# A nanobody on an RloB family protein: reading the interface one substitution at a time

The surface covered by this binder is a shallow, mixed patch: an exposed loop, the face of a neighbouring helix, a strip of strand, and a second loop that closes the far side. Greasy side chains lie in the middle, with charged ones around and between them. The target is an RloB family protein from Thermophilibacter mediterraneus, and the sequence shown may be a single domain of it.

Target sequence: MARSSLRRRAARRSPGRVVAFVSEGTVTEPEYVERVRLMRGVPSGALRYVRAGKSNPLGLVRAAVRERCENARAARSGSQPLVDEWWVLFDTEGAVHPQAGIGEAIALARKEGIRVAMSDPCFEYWLLLHYRYTTREYGSAEEVIRDLREFMPSYSRDNKRPVGPGLADRLDAALRNAGRVRDRNRRDGTTSPMTDVDLFVRSALGLPPGD

The binder is a nanobody, a single antibody domain that makes contact mainly through three loops, CDR1 to CDR3. Residues are numbered sequentially along each chain, not by an antibody scheme.

Starting binder sequence: EVQLLESGGGLVQAGDSLRLSCAASGRTIFIDAIGWFRQAPGKEREFVAAIYWYDDSTYYADSVKGRFTISRDNAKNTVYLQMNSLKPEDTAIYYCAAIPYGYGGPLSDEEGYIYWGQGTQVTVSS

Here is the predicted structure of the unmutated complex.
Amino acid sequence: MARSSLRRRAARRSPGRVVAFVSEGTVTEPEYVERVRLMRGVPSGALRYVRAGKSNPLGLVRAAVRERCENARAARSGSQPLVDEWWVLFDTEGAVHPQAGIGEAIALARKEGIRVAMSDPCFEYWLLLHYRYTTREYGSAEEVIRDLREFMPSYSRDNKRPVGPGLADRLDAALRNAGRVRDRNRRDGTTSPMTDVDLFVRSALGLPPGD
Amino acid sequence: EVQLLESGGGLVQAGDSLRLSCAASGRTIFIDAIGWFRQAPGKEREFVAAIYWYDDSTYYADSVKGRFTISRDNAKNTVYLQMNSLKPEDTAIYYCAAIPYGYGGPLSDEEGYIYWGQGTQVTVSS
Repeated sequence: MARSSLRRRAARRSPGRVVAFVSEGTVTEPEYVERVRLMRGVPSGALRYVRAGKSNPLGLVRAAVRERCENARAARSGSQPLVDEWWVLFDTEGAVHPQAGIGEAIALARKEGIRVAMSDPCFEYWLLLHYRYTTREYGSAEEVIRDLREFMPSYSRDNKRPVGPGLADRLDAALRNAGRVRDRNRRDGTTSPMTDVDLFVRSALGLPPGD
Repeated sequence: EVQLLESGGGLVQAGDSLRLSCAASGRTIFIDAIGWFRQAPGKEREFVAAIYWYDDSTYYADSVKGRFTISRDNAKNTVYLQMNSLKPEDTAIYYCAAIPYGYGGPLSDEEGYIYWGQGTQVTVSS
């Protein structure tokens, strides 16, 4: 008779790995992350969105550092689980040289052990990679959004909800496409377009590193 | 994309100093680190020194530690290699090179450098 001896395992309090993120956008990024979290069955307590009041990359990193300190205190008192990794998501907006504190943000994040998921020109390039592999050079976020509308017709500056057919079902394709773009950029010495949101998503969802 | 241009090479006597410059242009936001390599006649190219583009963290080959100093001036998008107490064995073509954002490996690892300058000759006579 097949034993169900596994029934003997009491419900265990799994501490689970907890990832937190701060993002430049307050709608698109957190709604996207929630959709893929639900699709992959990741518990809501394992992935924490932190709303920052800052709009530039340096301010986002400072907010992440501040929130990590508060989380450490709350975790010692038992009111929150300790967050294992902190991420900041921001766009370059097509910048050529460090502006608006991007260089300072990268330096501070490295010093503090905050992870960065940068997108050039913007987060919507990551969304587009769910539907299409492309290395088209974009001059602006608006050009990316124009291409994205083929798959998300209602997406605009006034409607930043990432609603498109089968978006969460296309995550594996997006992860592969982002890796292909990164490999192409290294091989060819190109810098744009790019996104590291795939690395964040793998961490946030507990997925293995890409090959 | 990213372009690098070295300058400051020349012919000097043993014991002299030289300062090399590496000027970066193009999309420099995507540079993580700048390094210097050198290749003497008949030898393989070797690592000399490197610096992170956005902070002052540096790394040196043992053969130049204490004699060479790497620094940066981000306002000019330029990295400098100050070479003091030069020896005839420092004679080489010096190349600056850049690690792109996101590499994550050691700064002494040549395979991480994908943007390269054309090189500048340094000759140290005895």

On the target, the first loop runs from Thr92 to Gln99, the helix carries Ile102, Ile106 and Arg110, the strand offers Val116 and Met118, and the far loop spans Gly189 to Met194. The binder's CDR1 lies along the first loop. There, the backbones of Thr28 and Ile29 pair with that of target Val96, while Arg27 reaches target Asp120. CDR2 sits over the helix, and CDR3 covers Ile106, Met118 and Met194. All structures and binding effects described here are computed, and none has been measured.

## Gly112→Tyr

Gly112 is in CDR3, where it makes only slight contact with target Arg186. The substitution puts a large aromatic side chain where there was none. With Gly112→Tyr, the predicted affinity of the binder for the target falls, and the starting design remains the current lead. The mutant has no reliably modelled placement, so its contacts can't be read. A likely reason is bulk: the spot may have no room for a ring.

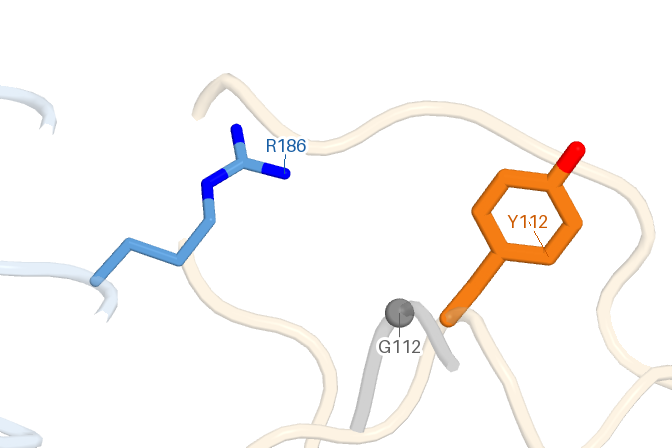
Close-up of Gly112→Tyr beside target Arg186, with the old side chain in gray, the new one in orange and the target residue in blue. These views use one predicted model apiece and draw its polar contacts as dashes; only those that persist from model to model count as bonds in the text.

## Phe30→His

Phe30, in CDR1, lies against target Met118, Asp120, Thr191 and Met194. Histidine keeps a ring, but a smaller and more polar one. Binding with Phe30→His is predicted to worsen, so the lead is unchanged. The model gives no trustworthy position for the new side chain. The drop probably reflects polarity, since a histidine is a poorer partner for the two methionines.

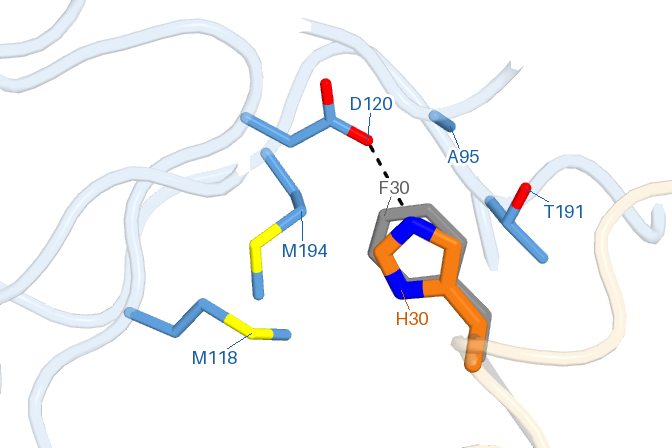
Close-up of Phe30→His with target Ala95, Met118, Asp120, Thr191 and Met194.

## Arg27→Gly with Phe30→Met

This mutant changes two CDR1 residues. Arg27 forms a salt bridge with target Asp120 and hydrogen-bonds to the backbone of target Ala95; Phe30 makes the contacts just described. Binding after the double substitution is predicted to be weaker, and the current lead stays. No dependable pose emerges. Glycine has no side chain with which to answer Asp120, which may account for part of the loss, but the two changes can't be separated here.

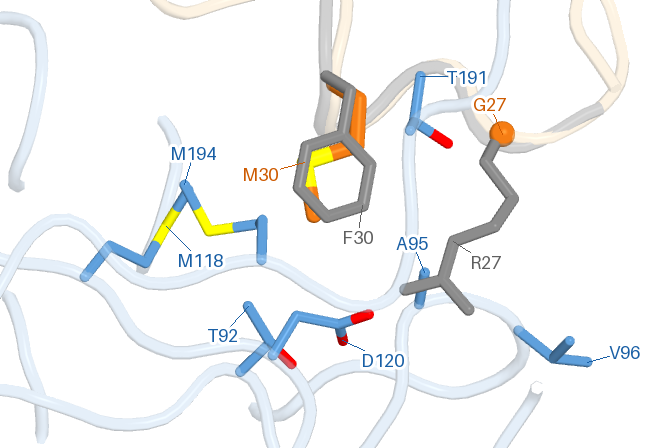
Close-up of Arg27→Gly and Phe30→Met with target Thr92, Ala95, Val96, Met118, Asp120, Thr191 and Met194.

## Thr28→Ser with Asp55→Ile

Thr28 hydrogen-bonds to target His97, and its backbone pairs with that of Val96. Asp55, in CDR2, forms a salt bridge with target Arg110, as does Asp32 in CDR1. With Thr28→Ser and Asp55→Ile, the computed affinity stays about where it was, and neither substitution is kept. Ser28 holds no lasting contact, while Ile55 rests against Arg110. Nearby, Arg27 loses both its salt bridge and its hydrogen bond. The contacts don't explain why so much rearrangement costs so little.

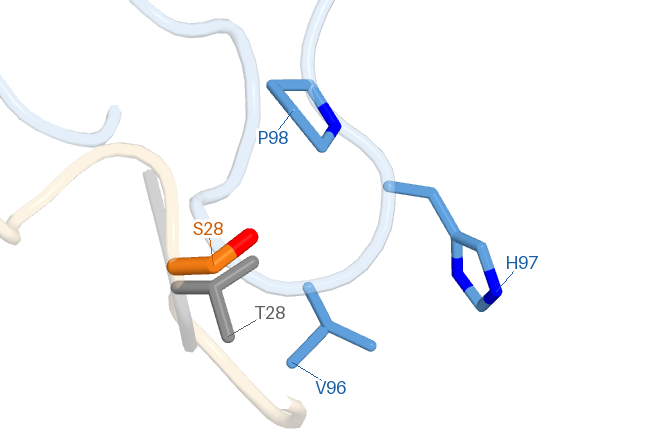
Close-up of Thr28→Ser with target Val96, His97 and Pro98.

## Phe30→Ser with Asp32→Trp

Here Phe30 gives up its ring for a small polar group, and Asp32, a salt-bridge partner of target Arg110, becomes a large aromatic. Binding with this pair is predicted to hold at about the same level, so the lead is not replaced. The binder, however, sits differently on the target. Ser30 has no steady partner, while Trp32 lies against Met118 and hydrogen-bonds to Thr191. The new tryptophan may stand in for the lost phenylalanine, but the changed pose makes a residue-by-residue comparison unsafe.

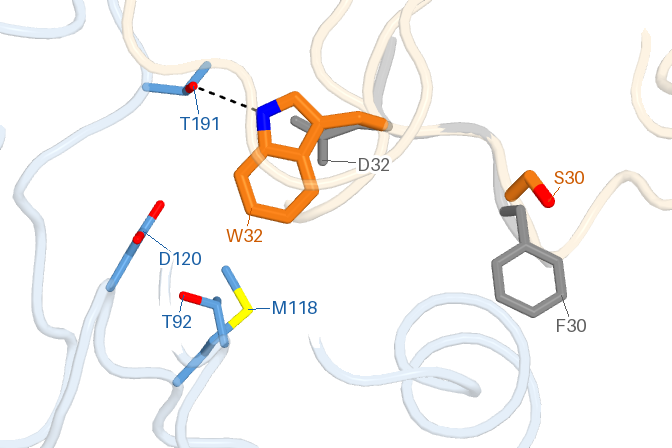
Close-up of Phe30→Ser and Asp32→Trp, the old binder laid onto the new pose, with target Thr92, Met118, Asp120 and Thr191.

## Phe30→Leu

This mutant tests Phe30 alone again, with leucine: still greasy, but smaller and not aromatic. The phenylalanine it replaces touches target Met118, Asp120, Thr191 and Met194. Binding after Phe30→Leu is modelled as weaker, and the current lead stands. The pose is too uncertain to list new contacts. Greasiness alone seems not to be enough; the size and flatness of the ring probably matter as well.

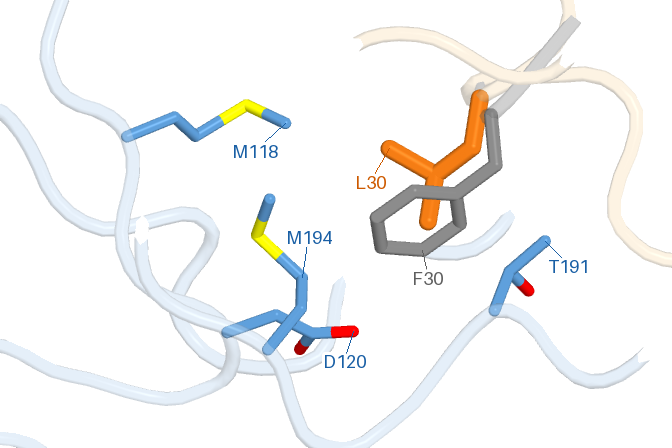
Close-up of Phe30→Leu with target Met118, Asp120, Thr191 and Met194.

## Ile29→Gln with Tyr103→Val

Ile29 nestles against target Val96 and Ile102 while its backbone pairs with that of Val96. Tyr103, in CDR3, only grazes target Arg186. With Ile29→Gln and Tyr103→Val, the predicted affinity falls a long way, and the lead is retained. The model can't place the mutant with confidence. A polar glutamine suits a greasy pocket poorly, so Ile29 is the likelier source of the loss, though the pair doesn't prove it.

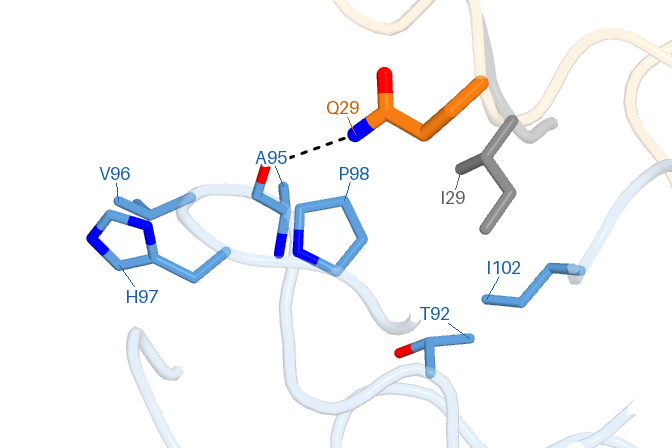
Close-up of Ile29→Gln with target Thr92, Ala95, Val96, His97, Pro98 and Ile102.

## Tyr101→Trp with Glu111→Arg

Both residues are in CDR3. Tyr101 covers target Ile106, Met118 and Met194, and Glu111 has only a faint contact with target Arg186. Binding with this pair is predicted to improve, and both substitutions are carried into a new current lead. Trp101 touches Ile106, Val116 and Met118 and gains a hydrogen bond to Asp196, whereas Arg111 has no steady contact. The larger aromatic surface is a plausible reason for the gain, although Glu111→Arg can't be excluded as a contributor.

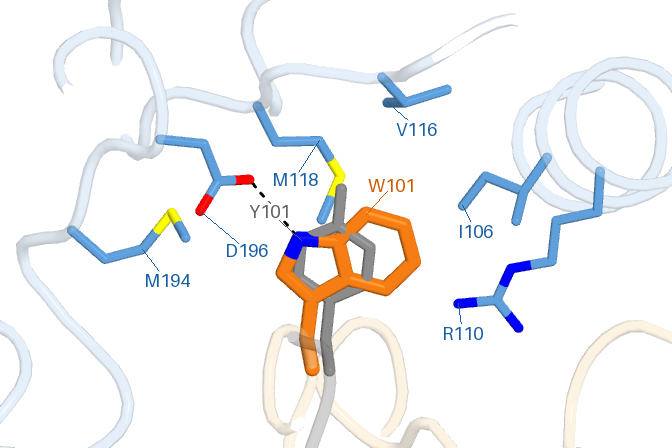
Close-up of Tyr101→Trp with target Ile106, Arg110, Val116, Met118, Met194 and Asp196.

## Arg27→Tyr with Phe30→Trp

In the new lead, Arg27 still bridges to target Asp120 and hydrogen-bonds to the backbone of Ala95, and it also touches Val96 and Thr191. Phe30 now reaches Thr92 in addition to its earlier neighbours. Binding after this double substitution is predicted to be far weaker, so both original residues stay. No credible pose is found. Tyrosine lacks the positive charge that pairs with Asp120, a probable part of the problem; whether Trp30 also does harm remains open.

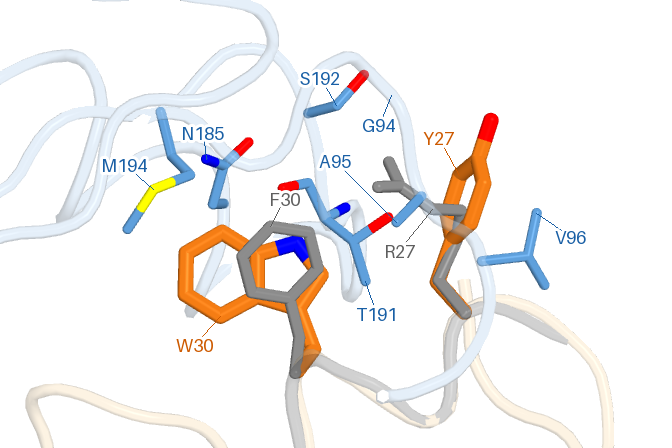
Close-up of Arg27→Tyr and Phe30→Trp, the mutant laid onto the earlier design's pose, with target Gly94, Ala95, Val96, Asn185, Thr191, Ser192 and Met194.

## Tyr52→Asn with Tyr54→Asp

These CDR2 tyrosines play different roles. Tyr52 is only loosely in touch with target Arg110, while Tyr54 lies over Pro98, Gly103 and Ile106. With both substitutions, the predicted affinity falls sharply, and the current lead is kept. Asp54 does form a salt bridge with Arg110, but the binder shifts, Asn52 finds no steady partner, and Ile29 loses contacts with Thr92 and Pro98. One new charge pair apparently doesn't repay the lost aromatic cover, most of which came from Tyr54.

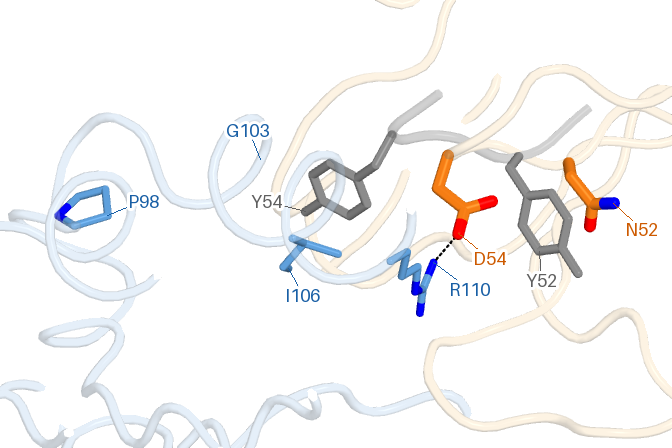
Close-up of Tyr52→Asn and Tyr54→Asp with target Pro98, Gly103, Ile106 and Arg110.

## Ser57→Asn

Ser57 is at the edge of CDR2 and has no steady contact with the target. Asparagine is somewhat larger but also polar and uncharged. Binding with Ser57→Asn is predicted to hold, and the substitution is not adopted. Asn57 makes no lasting contact either, which fits a position that lies outside the working interface.

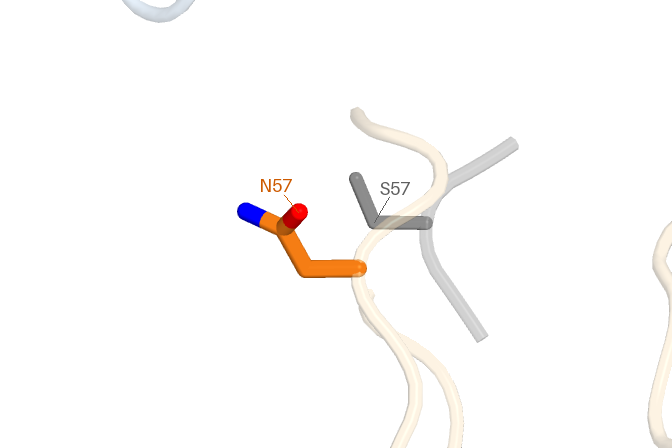
Close-up of Ser57→Asn, where no target residue is close enough to be drawn.

## Arg27→Met

This substitution examines Arg27 by itself. The arginine bridges to target Asp120, hydrogen-bonds to the backbone of Ala95, and touches Val96 and Thr191. Binding after Arg27→Met is predicted to be weaker, and the lead keeps its arginine. Met27 still lies against Ala95 and Thr191, but the salt bridge and hydrogen bond are gone. The likely reason is charge: methionine can fill space, but it can't pair with Asp120.

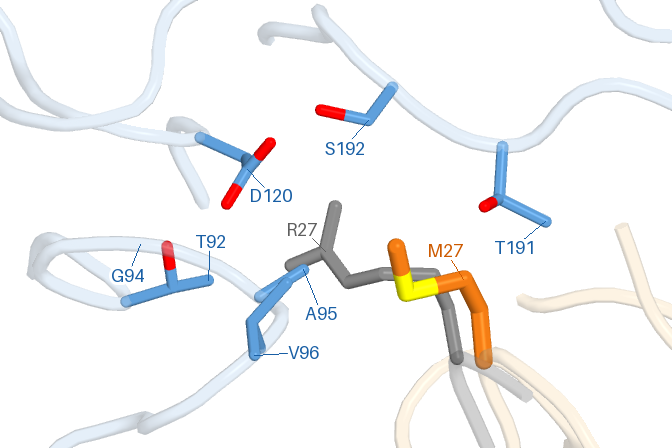
Close-up of Arg27→Met with target Thr92, Gly94, Ala95, Val96, Asp120, Thr191 and Ser192.

## Asp32→Gly

Asp32 forms a salt bridge with target Arg110, and glycine removes its side chain entirely. With Asp32→Gly, the predicted affinity rises, and the substitution joins the current lead. Gly32 has no steady contact, and Ile29 loses its touch on Pro98, so the contacts alone don't explain the gain. One inference is that the charge was dispensable, because Asp55 still pairs with Arg110.

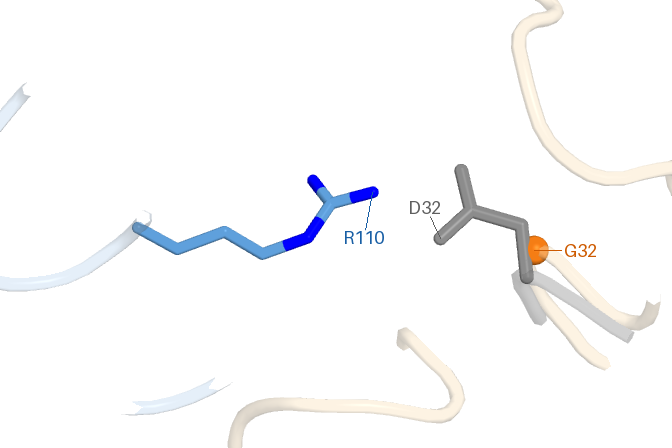
Close-up of Asp32→Gly with target Arg110.

## Ser57→Asn, on the new lead

The same CDR2 substitution is now made with Gly32 in place. Ser57 still has no steady contact with the target. Binding with Ser57→Asn is again predicted to hold, and serine stays. Asn57 remains without a partner, so the position looks neutral in both backgrounds.

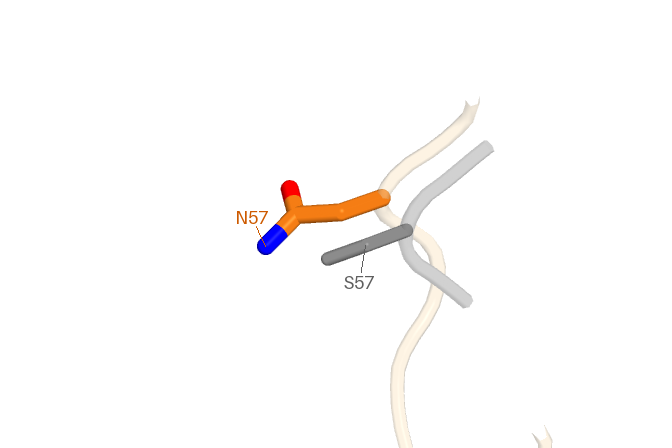
Close-up of Ser57→Asn in the newer lead, with no target residue close enough to be drawn.

## Arg27→Gly with Ile29→Val

Arg27 bridges to target Asp120, hydrogen-bonds to the backbone of Gly94 and Ala95, and touches Thr191. Ile29 is surrounded by Thr92, Ala95, Val96, His97 and Ile102, and its backbone pairs with that of Val96. Binding after this double substitution is predicted to be much weaker, so the lead doesn't change. The modelled pose can't be trusted. Loss of the arginine's charge is the likeliest contributor, while the effect of trimming isoleucine to valine can't be isolated.

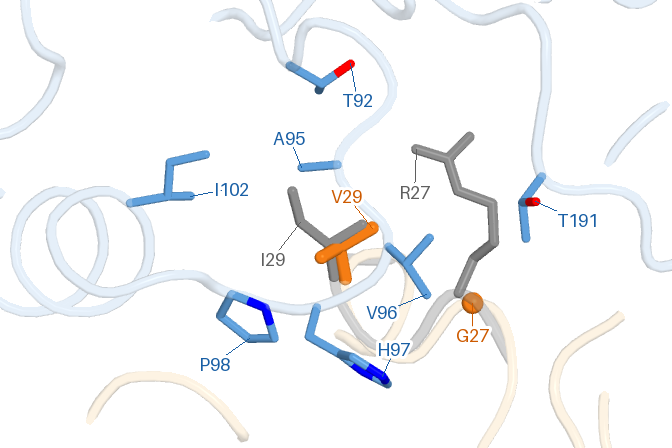
Close-up of Arg27→Gly and Ile29→Val, the mutant laid onto the earlier design's pose, with target Thr92, Ala95, Val96, His97, Pro98, Ile102 and Thr191.

## Gly102→Ile

Gly102 follows Trp101 in CDR3 and makes only marginal contact with target Arg186. Isoleucine adds a branched, greasy side chain. With Gly102→Ile, the predicted affinity falls a long way, and glycine is retained. Ile102 of the binder settles against target Asp196, and Ile29 regains Pro98, so added contact doesn't mean better binding. A greasy group beside a charged aspartate is a poor match, which may be part of the reason.

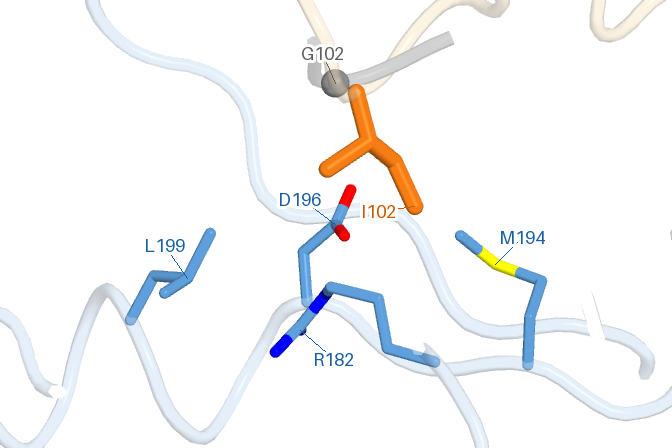
Close-up of Gly102→Ile with target Arg182, Met194, Asp196 and Leu199.

## Gly104→Glu

Gly104, also in CDR3, has no steady contact with the target. Glutamate brings length and a negative charge. Binding with Gly104→Glu is predicted to improve, and the substitution is carried forward. Glu104 comes just within reach of target Arg115, and Asp55 lies more closely against Arg110. Attraction between the opposite charges of Glu104 and Arg115 is a reasonable explanation, though the contact is slight.

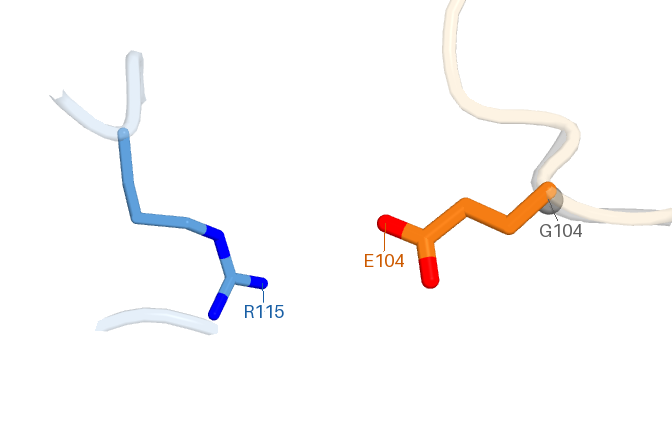
Close-up of Gly104→Glu with target Arg115.

## Tyr52→Arg with Gly102→Ala

Tyr52 lies against target Arg110, and Gly102 has its marginal contact with Arg186. This mutant gives the first a positive charge and the second a single methyl group. Binding after the pair is predicted to be weaker, and neither is kept. Arg52 sits close to Arg110, Asp55 loses its salt bridge there, and Ala102 has no steady contact. Repulsion between the two arginines is the probable cause, but a cost from Ala102 can't be ruled out.

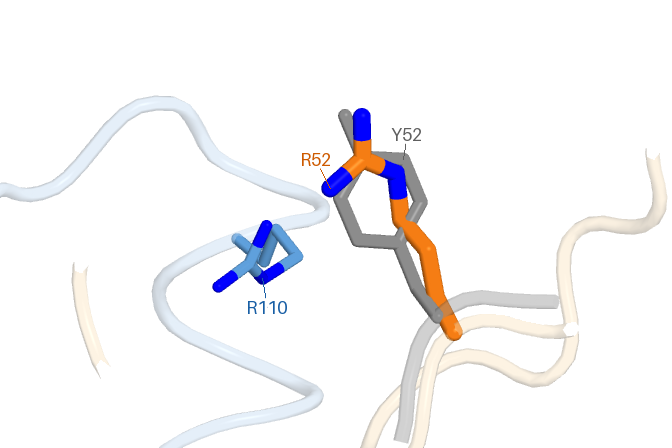
Close-up of Tyr52→Arg with target Arg110.

## The best design

The best design overall is the lead that carries Asp32→Gly, Tyr101→Trp, Gly104→Glu and Glu111→Arg. It is predicted to bind far more strongly than the starting design, through a confidently modelled interface.

Final binder sequence: EVQLLESGGGLVQAGDSLRLSCAASGRTIFIGAIGWFRQAPGKEREFVAAIYWYDDSTYYADSVKGRFTISRDNAKNTVYLQMNSLKPEDTAIYYCAAIPWGYEGPLSDERGYIYWGQGTQVTVSS

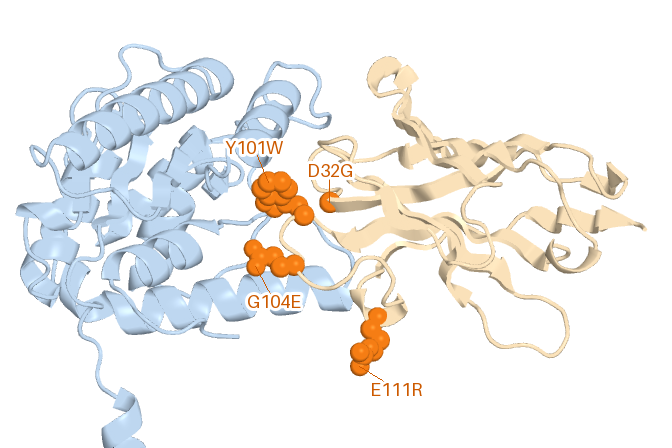
The whole final complex, with the target in pale blue, the binder in pale orange, and the side chains that differ from the start shown as orange spheres.

## What this target wants from a binder

The predictions favor a CDR1 that keeps three side chains. Position 27 wants a positive charge for target Asp120: methionine alone weakens predicted binding, and glycine and tyrosine do no better in combination. Position 30 wants phenylalanine in this pose, since histidine and leucine each fall short; serine is tolerated only alongside Trp32 in a different pose. Position 29 appears to want isoleucine against the first loop, although both of its variants came with a second change.

In CDR2, the predictions favor an aromatic at position 54 over Pro98 and Ile106, and no positive charge at position 52 near Arg110. An acidic partner for Arg110 looks useful, but two seem unnecessary: Asp32 can go while Asp55 remains. Position 57 appears neutral.

In CDR3, a broad aromatic at position 101 is favored over Ile106 and Met118, with the caveat that Trp101 arrived with Arg111. A negative charge at position 104 suits nearby Arg115. Glycines 102 and 112 are best left alone, as bulk at either is predicted to hurt. More broadly, a new contact is worth having only if its chemistry matches the target and the existing contacts survive.